Scientist: How does a nanobody cover exposed valines and alanines while also satisfying the glutamates and backbone groups around them? That is the problem posed by this site on a DUF4258 domain-containing protein.

The target sequence is: MEPTPITDYILTPHAQWELSRRSLSEATIHAILSAPEQRFEVRPGRFVLQSKVVSAHPGKTVLVRVFVDVDRTPAEVVTAYQTSKIAKYWRDDR

The starting nanobody is: EVQLVESGGGLVQAGGSLGLSCSASGLTITTAIMGWYRQAPGKQREFVARISVTGSTGYADTVKGRFTISRDNAKNTVYLQMNSLKPEDTAVYYCSSFSLADGLYWGQGTLVTVSS

Predicted starting complex, target first:
């Protein structure tokens, strides 16, 4: 089952500040949300959409996780981060 | 500089098949999420297929079972095999690449027209 993408969203000024601090671009958010490898609900109305990507160091795979509140229109990106701890967050059940 | 060049588009009758290619230069395709998107006249560009850095594939629901993404790492080329084509598949098809190191890139697109 392919995860449903999120294409109608905004980033709040706070979310934009957090992403800048973590060196995550809006292009990264778009790439993850338009074609996520996994999507699941972390609490009512909040989803994480995530994909494995290669970091700036070739051969290093990381997980980018994007948190989105979908209980509003447009959806709101809350935060995002990258992590090397893929096994902690990767869901086998999809 | 990253360049993605699509080829293989053309006119095909409904029910037919067509294979698209995306030749990449300036990046190694196994280091990026490679994908196909399409844009029909008057519509937004939409996701079609992706192949992840680990080789796992994903497809839009509208193409599942009919389209297959693959790659040839030796040729640095990504493919989209399209079977059982429908008039609704008519669009310009774009290859994409994404990595944290390089960002997001698009090819120029290749037109696929499916006639009834």
């Amino acid at each position: 089952m392919e995860p449903t993408p999120i294409t109608d969203y905004i980033l709040t000024p706070h979310a934009q500040w957090e992403l800048s601090r973590r060196s995550l671009s809006e292009a990264t958010i778009h790439a993850i949300l338009s074609a996520p490898e996994q999507r699941f609900e972390v609490r009512p109305g909040r989803f994480v959409l995530q994909s494995k990507v290669v970091s700036a160091h070739p051969g290093k795979t990381v997980l980018v996780r994007v948190f989105v509140d979908v209980d509003r229109t447009p959806a709101e990106v809350v935060t995002a981060y990258q992590t090397s701890k893929i096994a902690k967050y990767w869901r086998d059940d999809r | 500089e990253v360049q993605l060049v699509e080829s293989g588009g053309g006119l095909v009758q409904a029910g037919g098949s067509l294979g698209l290619s995306c030749s990449a230069s300036g990046l190694t395709i196994t280091t990026a999420i490679m994908g196909w998107y399409r844009q029909a006249p008057g519509k937004q560009r939409e996701f079609v297929a992706r192949i992840s850095v680990t080789g796992s594939t994903g497809y839009a629901d509208t193409v599942k079972g009919r389209f297959t993404i693959s790659r040839d790492n030796a040729k640095n080329t990504v493919y989209l095999q399209m079977n059982s084509l429908k008039p609704e598949d008519t669009a310009v098809y774009y290859c994409s690449s994404f990595s944290l190191a390089d960002g997001l890139y698009w090819g120029q697109g290749t037109l696929v027209t499916v006639s009834s």

Colleague: All structures and outcomes here are computed rather than measured, so real binding may differ. Numbering is sequential along each chain, without an antibody scheme. Initially, the binder's CDR3 rests on the target's strand around V53 and V54, its CDR2 faces target E2 and E37, and its framework meets target S34 and A35.

Scientist: What does T to R at position 57, in CDR2, do?

Colleague: It is predicted to be tolerated, without benefit, so the starting design remains the current lead. Either residue only grazes target E2. Binder R50 gains a hydrogen bond to the backbone of target A35 while binder S56 loses one to target E37, perhaps an even trade.

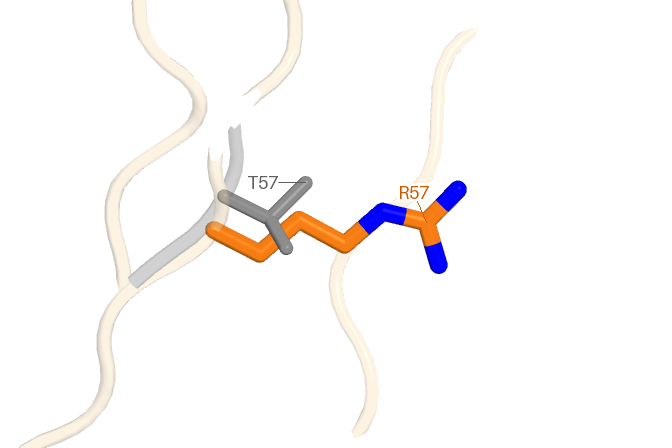
T to R at position 57, with the old side chain gray and the new one orange; target residues, blue in close-ups, are too distant to appear here. Only one of the repeated predictions is pictured each time, with dashes for its possible hydrogen bonds; the discussion ignores those that don't recur across predictions.

Scientist: And T to N at position 57 with G to M at position 58?

Colleague: Predicted affinity is lower. Both original residues lie at the fringe of target E2. The variant cannot be placed reliably on the target, and neither mutation can be blamed individually.

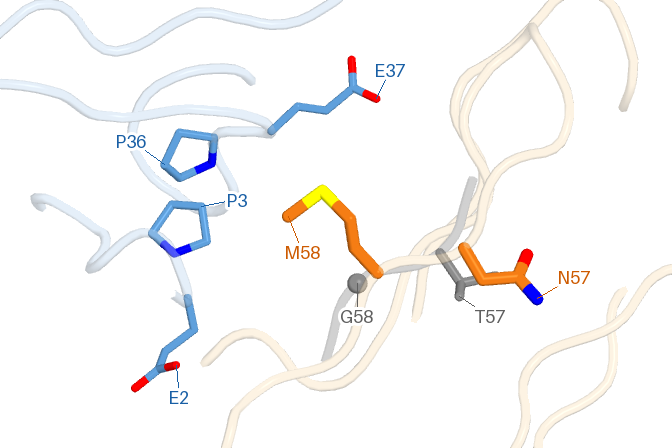
T to N at position 57 and G to M at position 58, with target E2, P3, P36 and E37.

Scientist: What about R to Y at position 50 with Y to N at position 59?

Colleague: The pair is disfavored by the calculation. Binder R50 forms a salt bridge with target E2 and a hydrogen bond to the backbone of target P36, while the backbone of binder Y59 bonds to that same glutamate. Removing the positive charge may matter, but the variant's contacts are uncertain.

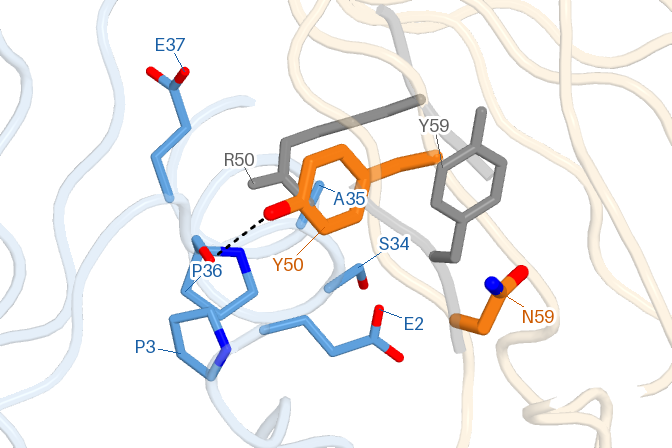
R to Y at position 50 and Y to N at position 59, with target E2, P36 and E37.

Scientist: How does G to A at position 58 fare?

Colleague: It is predicted to impair binding. The glycine hardly reaches target E2, yet adding a methyl group leaves no dependable binding orientation. Space may be tight, or the backbone may need glycine's flexibility.

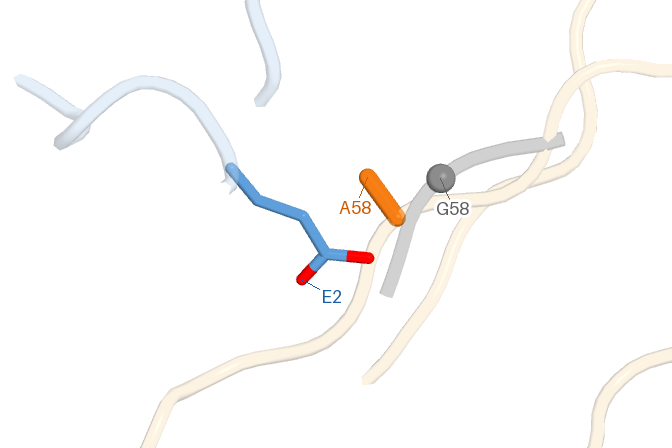
G to A at position 58, with target E2.

Scientist: In CDR3, what happens with L to Y at position 100?

Colleague: There is a large predicted loss. The leucine nestles against target V53, S55 and V64, and its backbone hydrogen-bonds to that of target V54. The variant has no trustworthy placement, possibly because a broad ring with a polar tip fits this largely aliphatic patch poorly.

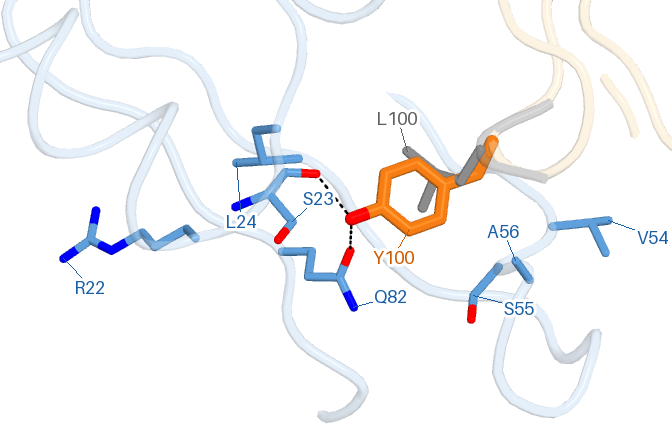
L to Y at position 100, with target L24, V54, S55 and Q82.

Scientist: Suppose we combine I to E at position 33 with S to R at position 52?

Colleague: That is predicted to be very damaging. Binder I33, in CDR1, leans on target V53, and binder S52 skims target E37. The new arrangement is unclear. Burying a carboxylate against valine could be costly, as could arginine's bulk.

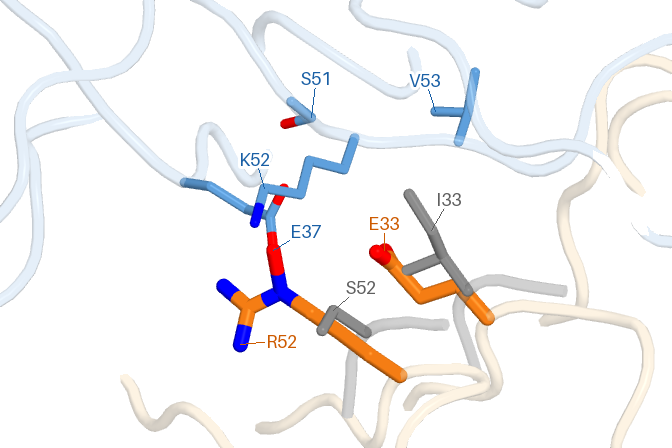
I to E at position 33 and S to R at position 52, with target E37, K52 and V53.

Scientist: What of G to N at position 58?

Colleague: Predicted affinity is much lower, and the starting design is still the current lead. No reliable structure shows what replaces glycine's glancing contact with target E2. Since both alanine and asparagine are disfavored, I suspect this position has trouble accommodating a side chain at all.

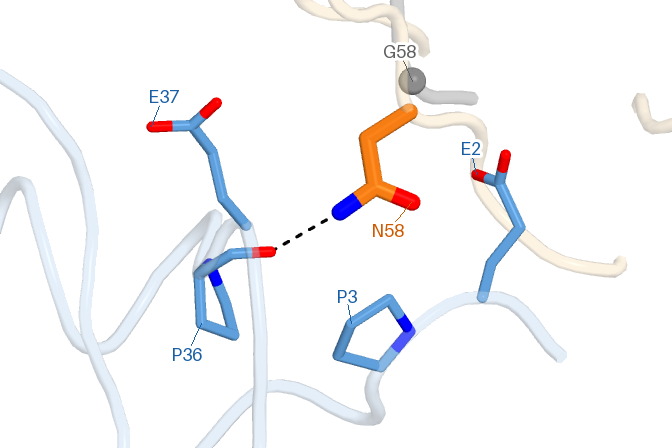
G to N at position 58, with target E2, P3, P36 and E37.

Scientist: And T to Y at position 31, in CDR1?

Colleague: This gives a predicted loss. The threonine only brushes target V54, and the variant's placement is uncertain, so the contacts offer no explanation.

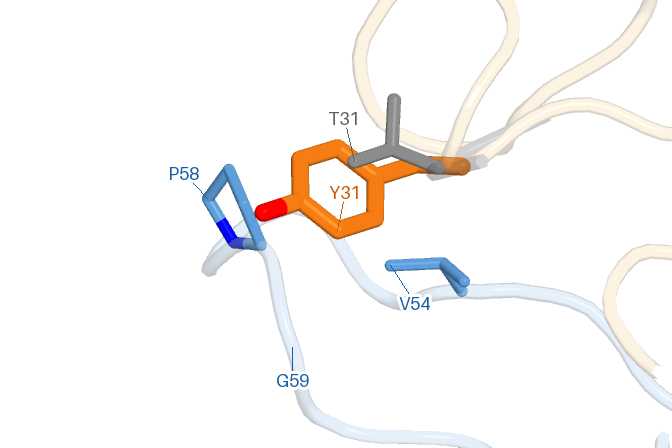
T to Y at position 31, with target V54, P58 and G59.

Scientist: And A to Y at position 32?

Colleague: This is predicted to improve binding and becomes the current lead. Alanine has no steady contact, whereas tyrosine lies against target V54, plausibly covering nonpolar surface with its ring. The nanobody also shifts. Its framework F47 moves from target A35 onto H30 and S34 in the target's helix, and its R50 gains a hydrogen bond to that histidine. Binder I33 leaves target V53, and binder Y37 loses its bond to target S34. The gain may reflect this whole rearrangement.

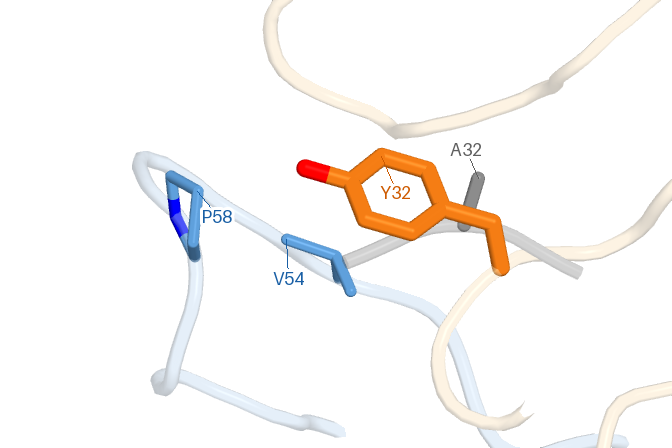
A to Y at position 32, with target V54 and P58.

Scientist: With that tyrosine kept, what does T to D at position 54 do?

Colleague: It is strongly disfavored by the calculation. This CDR2 threonine sits against target E37 and hydrogen-bonds to it through both backbone and side chain. The variant lacks a convincing docked structure; repulsion between neighboring carboxylates is a likely reason.

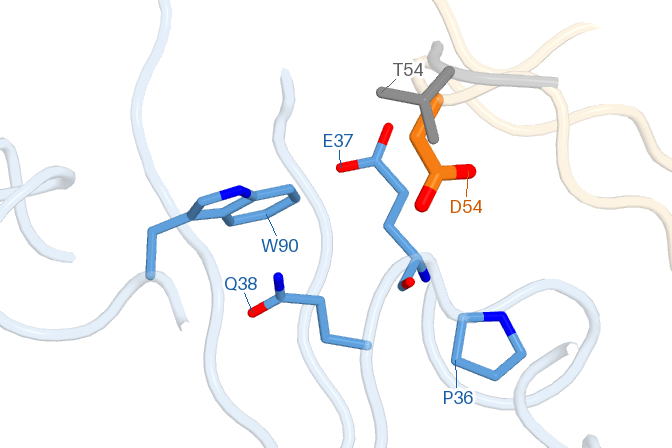
T to D at position 54, overlaid on the current lead's pose, with target P36, E37, Q38 and W90.

Scientist: How about R to K at position 50 with T to D at position 57?

Colleague: Together they bring a large predicted loss. Binder R50 now hydrogen-bonds to target H30 and S34 and lies across target A31 and A35, while binder T57 is peripheral. Lysine may not reproduce arginine's branched hydrogen bonding, and aspartate adds charge near an acidic region. With the geometry unresolved, either could be responsible.

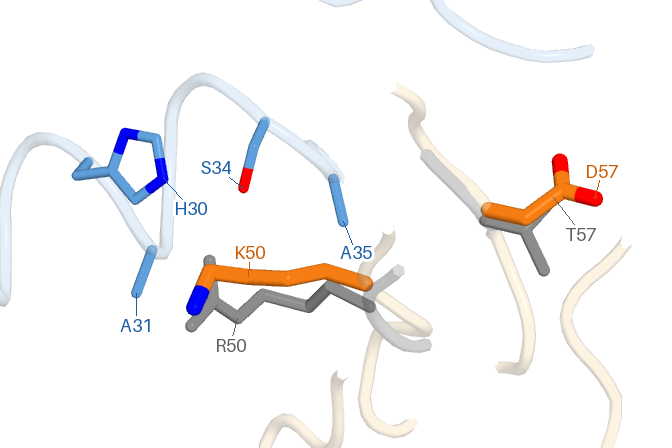
R to K at position 50 and T to D at position 57, with target H30, A31, S34 and A35.

Scientist: What follows from S to R at position 99, in CDR3?

Colleague: Predicted affinity is lower. Both residues contact target V54, but the nanobody shifts. Its Y32 leaves that valine, and its F47 and R50 let go of target H30. Some starting contacts return, including binder Y37's bond to target S34, apparently without compensating.

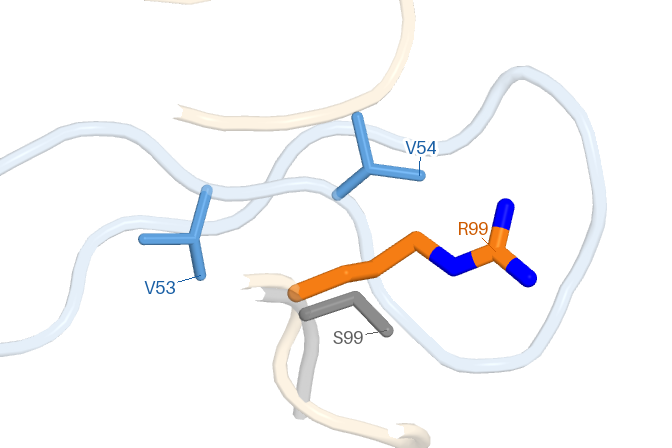
S to R at position 99, with target V53 and V54.

Scientist: What about A to G at position 101?

Colleague: The mutation is predicted to be advantageous and joins the current lead. Alanine rests on target A56, while glycine only skirts target V54, S55 and A56. Reduced contact does not explain a gain, though added flexibility might let CDR3 settle with less strain.

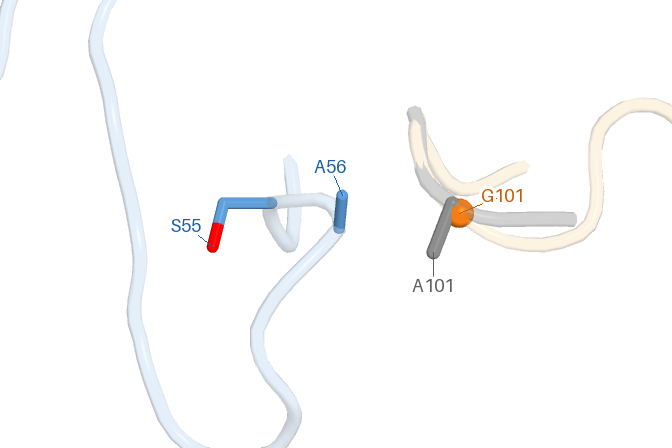
A to G at position 101, with target S55 and A56.

Scientist: And S to F at position 56 with L to I at position 100?

Colleague: That variant is predicted to impair binding severely. Phenylalanine presses against target E2, P3 and E37, which serine scarcely reaches. Isoleucine keeps the backbone bond to target V54 and most of leucine's packing, but loses target T28. The cost could come from shielding carboxylates from water, from isoleucine's different branching, or both.

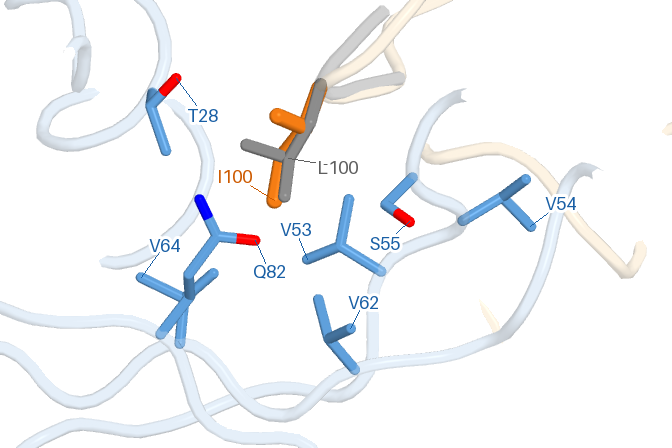
L to I at position 100, with target T28, V53, V54, S55 and V64.

Scientist: How does L to M at position 100 compare with the current lead?

Colleague: Its predicted affinity is far lower. Methionine retains target V53, S55 and the backbone bond, but loses target T28 and V64. Elsewhere, binder R50 loses its hydrogen bond to target H30, and the backbones of binder V53 and N54's predecessor in the starting sequence, T54, lose theirs to target E37. Leucine's shape may help seat the whole interface.

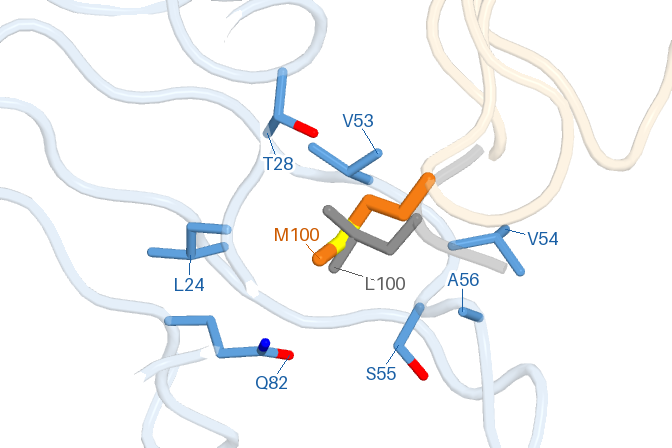
L to M at position 100, with target T28, V53, V54 and S55.

Scientist: What does L to Y at position 100 do in this background?

Colleague: Again, it is predicted to be highly damaging. Leucine's fit among target T28, V53, S55 and V64 gives way to an ill-defined complex. Taken with methionine, this suggests that shape matters here beyond simply offering nonpolar surface.

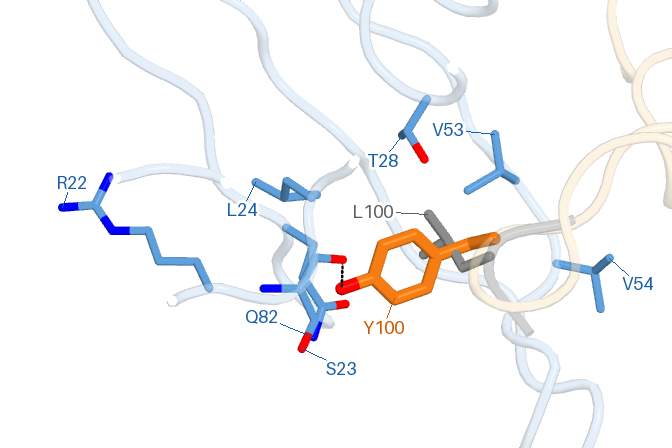
L to Y at position 100, with target T28, V53, V54 and Q82.

Scientist: What of T to N at position 54?

Colleague: It gives a large predicted gain and is carried forward. Asparagine keeps the packing and backbone hydrogen bond with target E37, although the threonine's side-chain bond disappears, as does binder S52's bond to that glutamate. These contacts do not account for the gain. The contrast with similarly shaped aspartate does suggest that staying uncharged matters.

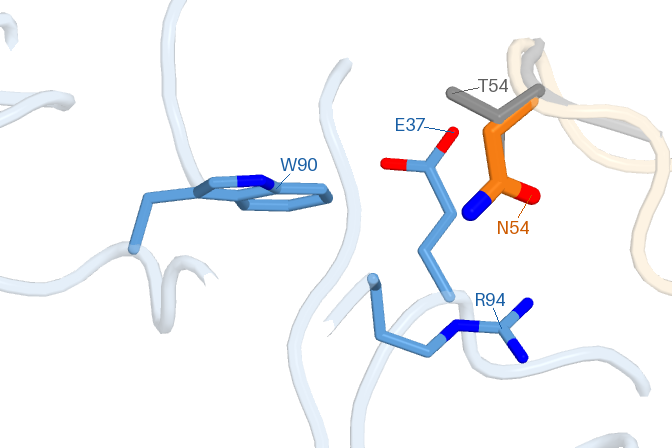
T to N at position 54, with target E37, W90 and R94.

Scientist: Suppose we pair S to P at position 52 with N to L at position 54?

Colleague: The calculation strongly disfavors that combination. Both original residues lie against target E37, and the variant finds no reliable orientation. Proline could distort CDR2, while leucine would put a greasy group beside a charge; their effects cannot be separated.

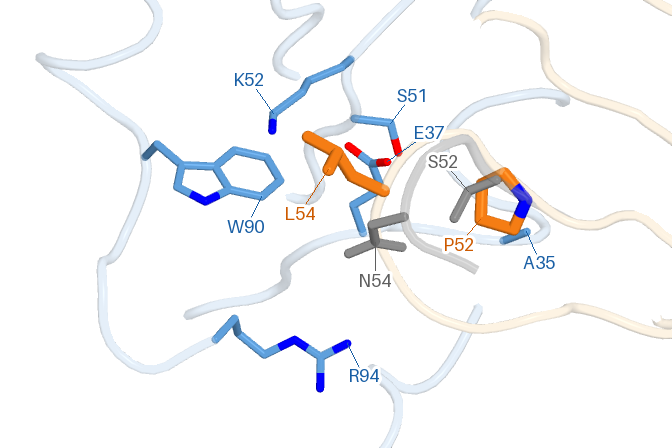
S to P at position 52 and N to L at position 54, overlaid on the current lead's pose, with target A35, E37 and W90.

Scientist: And I to V at position 29 with S to A at position 52?

Colleague: Predicted affinity is higher, so both enter the current lead. Neither residue at CDR1 position 29 steadily contacts the target. Alanine sits against target E37 as serine does, and binder V53 loses its backbone bond to that glutamate. The hydroxyl appears dispensable, but the contacts neither explain the gain nor assign it to one mutation.

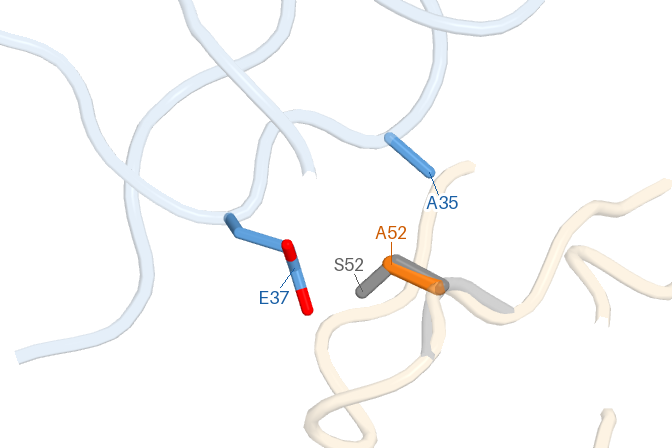
S to A at position 52, with target A35 and E37.

Scientist: Which design comes out best overall?

Colleague: That variant, with predicted affinity far above the start. It carries I to V at position 29, A to Y at position 32, S to A at position 52, T to N at position 54 and A to G at position 101.

Its sequence is: EVQLVESGGGLVQAGGSLGLSCSASGLTVTTYIMGWYRQAPGKQREFVARIAVNGSTGYADTVKGRFTISRDNAKNTVYLQMNSLKPEDTAVYYCSSFSLGDGLYWGQGTLVTVSS

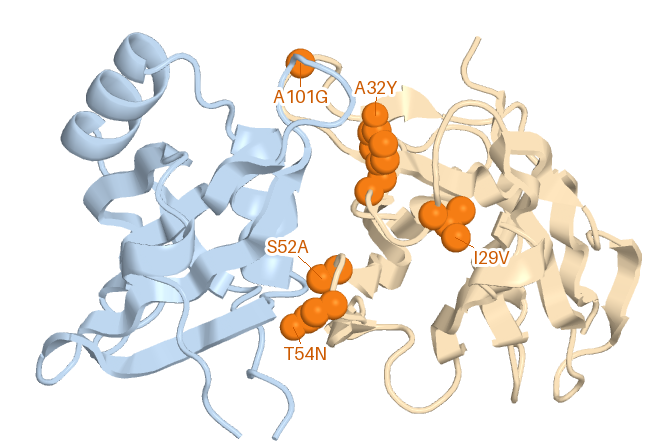
The final complex, with the target pale blue, the binder pale orange and side chains that differ from the start as orange spheres.

Scientist: So what does this target want from a binder?

Colleague: The predictions favor closely fitted cover for its nonpolar patch. Binder L100 contacts target T28, V53, S55, V64 and Q82 and pairs with the backbone of target V54. Around it, binder F98 and I33 meet target V53, while the binder's aromatic Y32 and small S99 meet target V54. Along the target's helix, binder F47 supplies ring packing and binder R50 supplies hydrogen bonds, both to target H30 and S34.

At the acidic edge, the predictions favor compact, neutral residues: binder A52 and N54 beside target E37, and binder S56 and T57 beside target E2. They also favor glycine at binder positions 58 and 101. They argue against an acid at binder position 54, arginine at 99, tyrosine at 31, and tyrosine or methionine at 100. Replacing binder R50 or I33, or enlarging binder S56, also looks unfavorable, though that evidence comes only from paired mutations.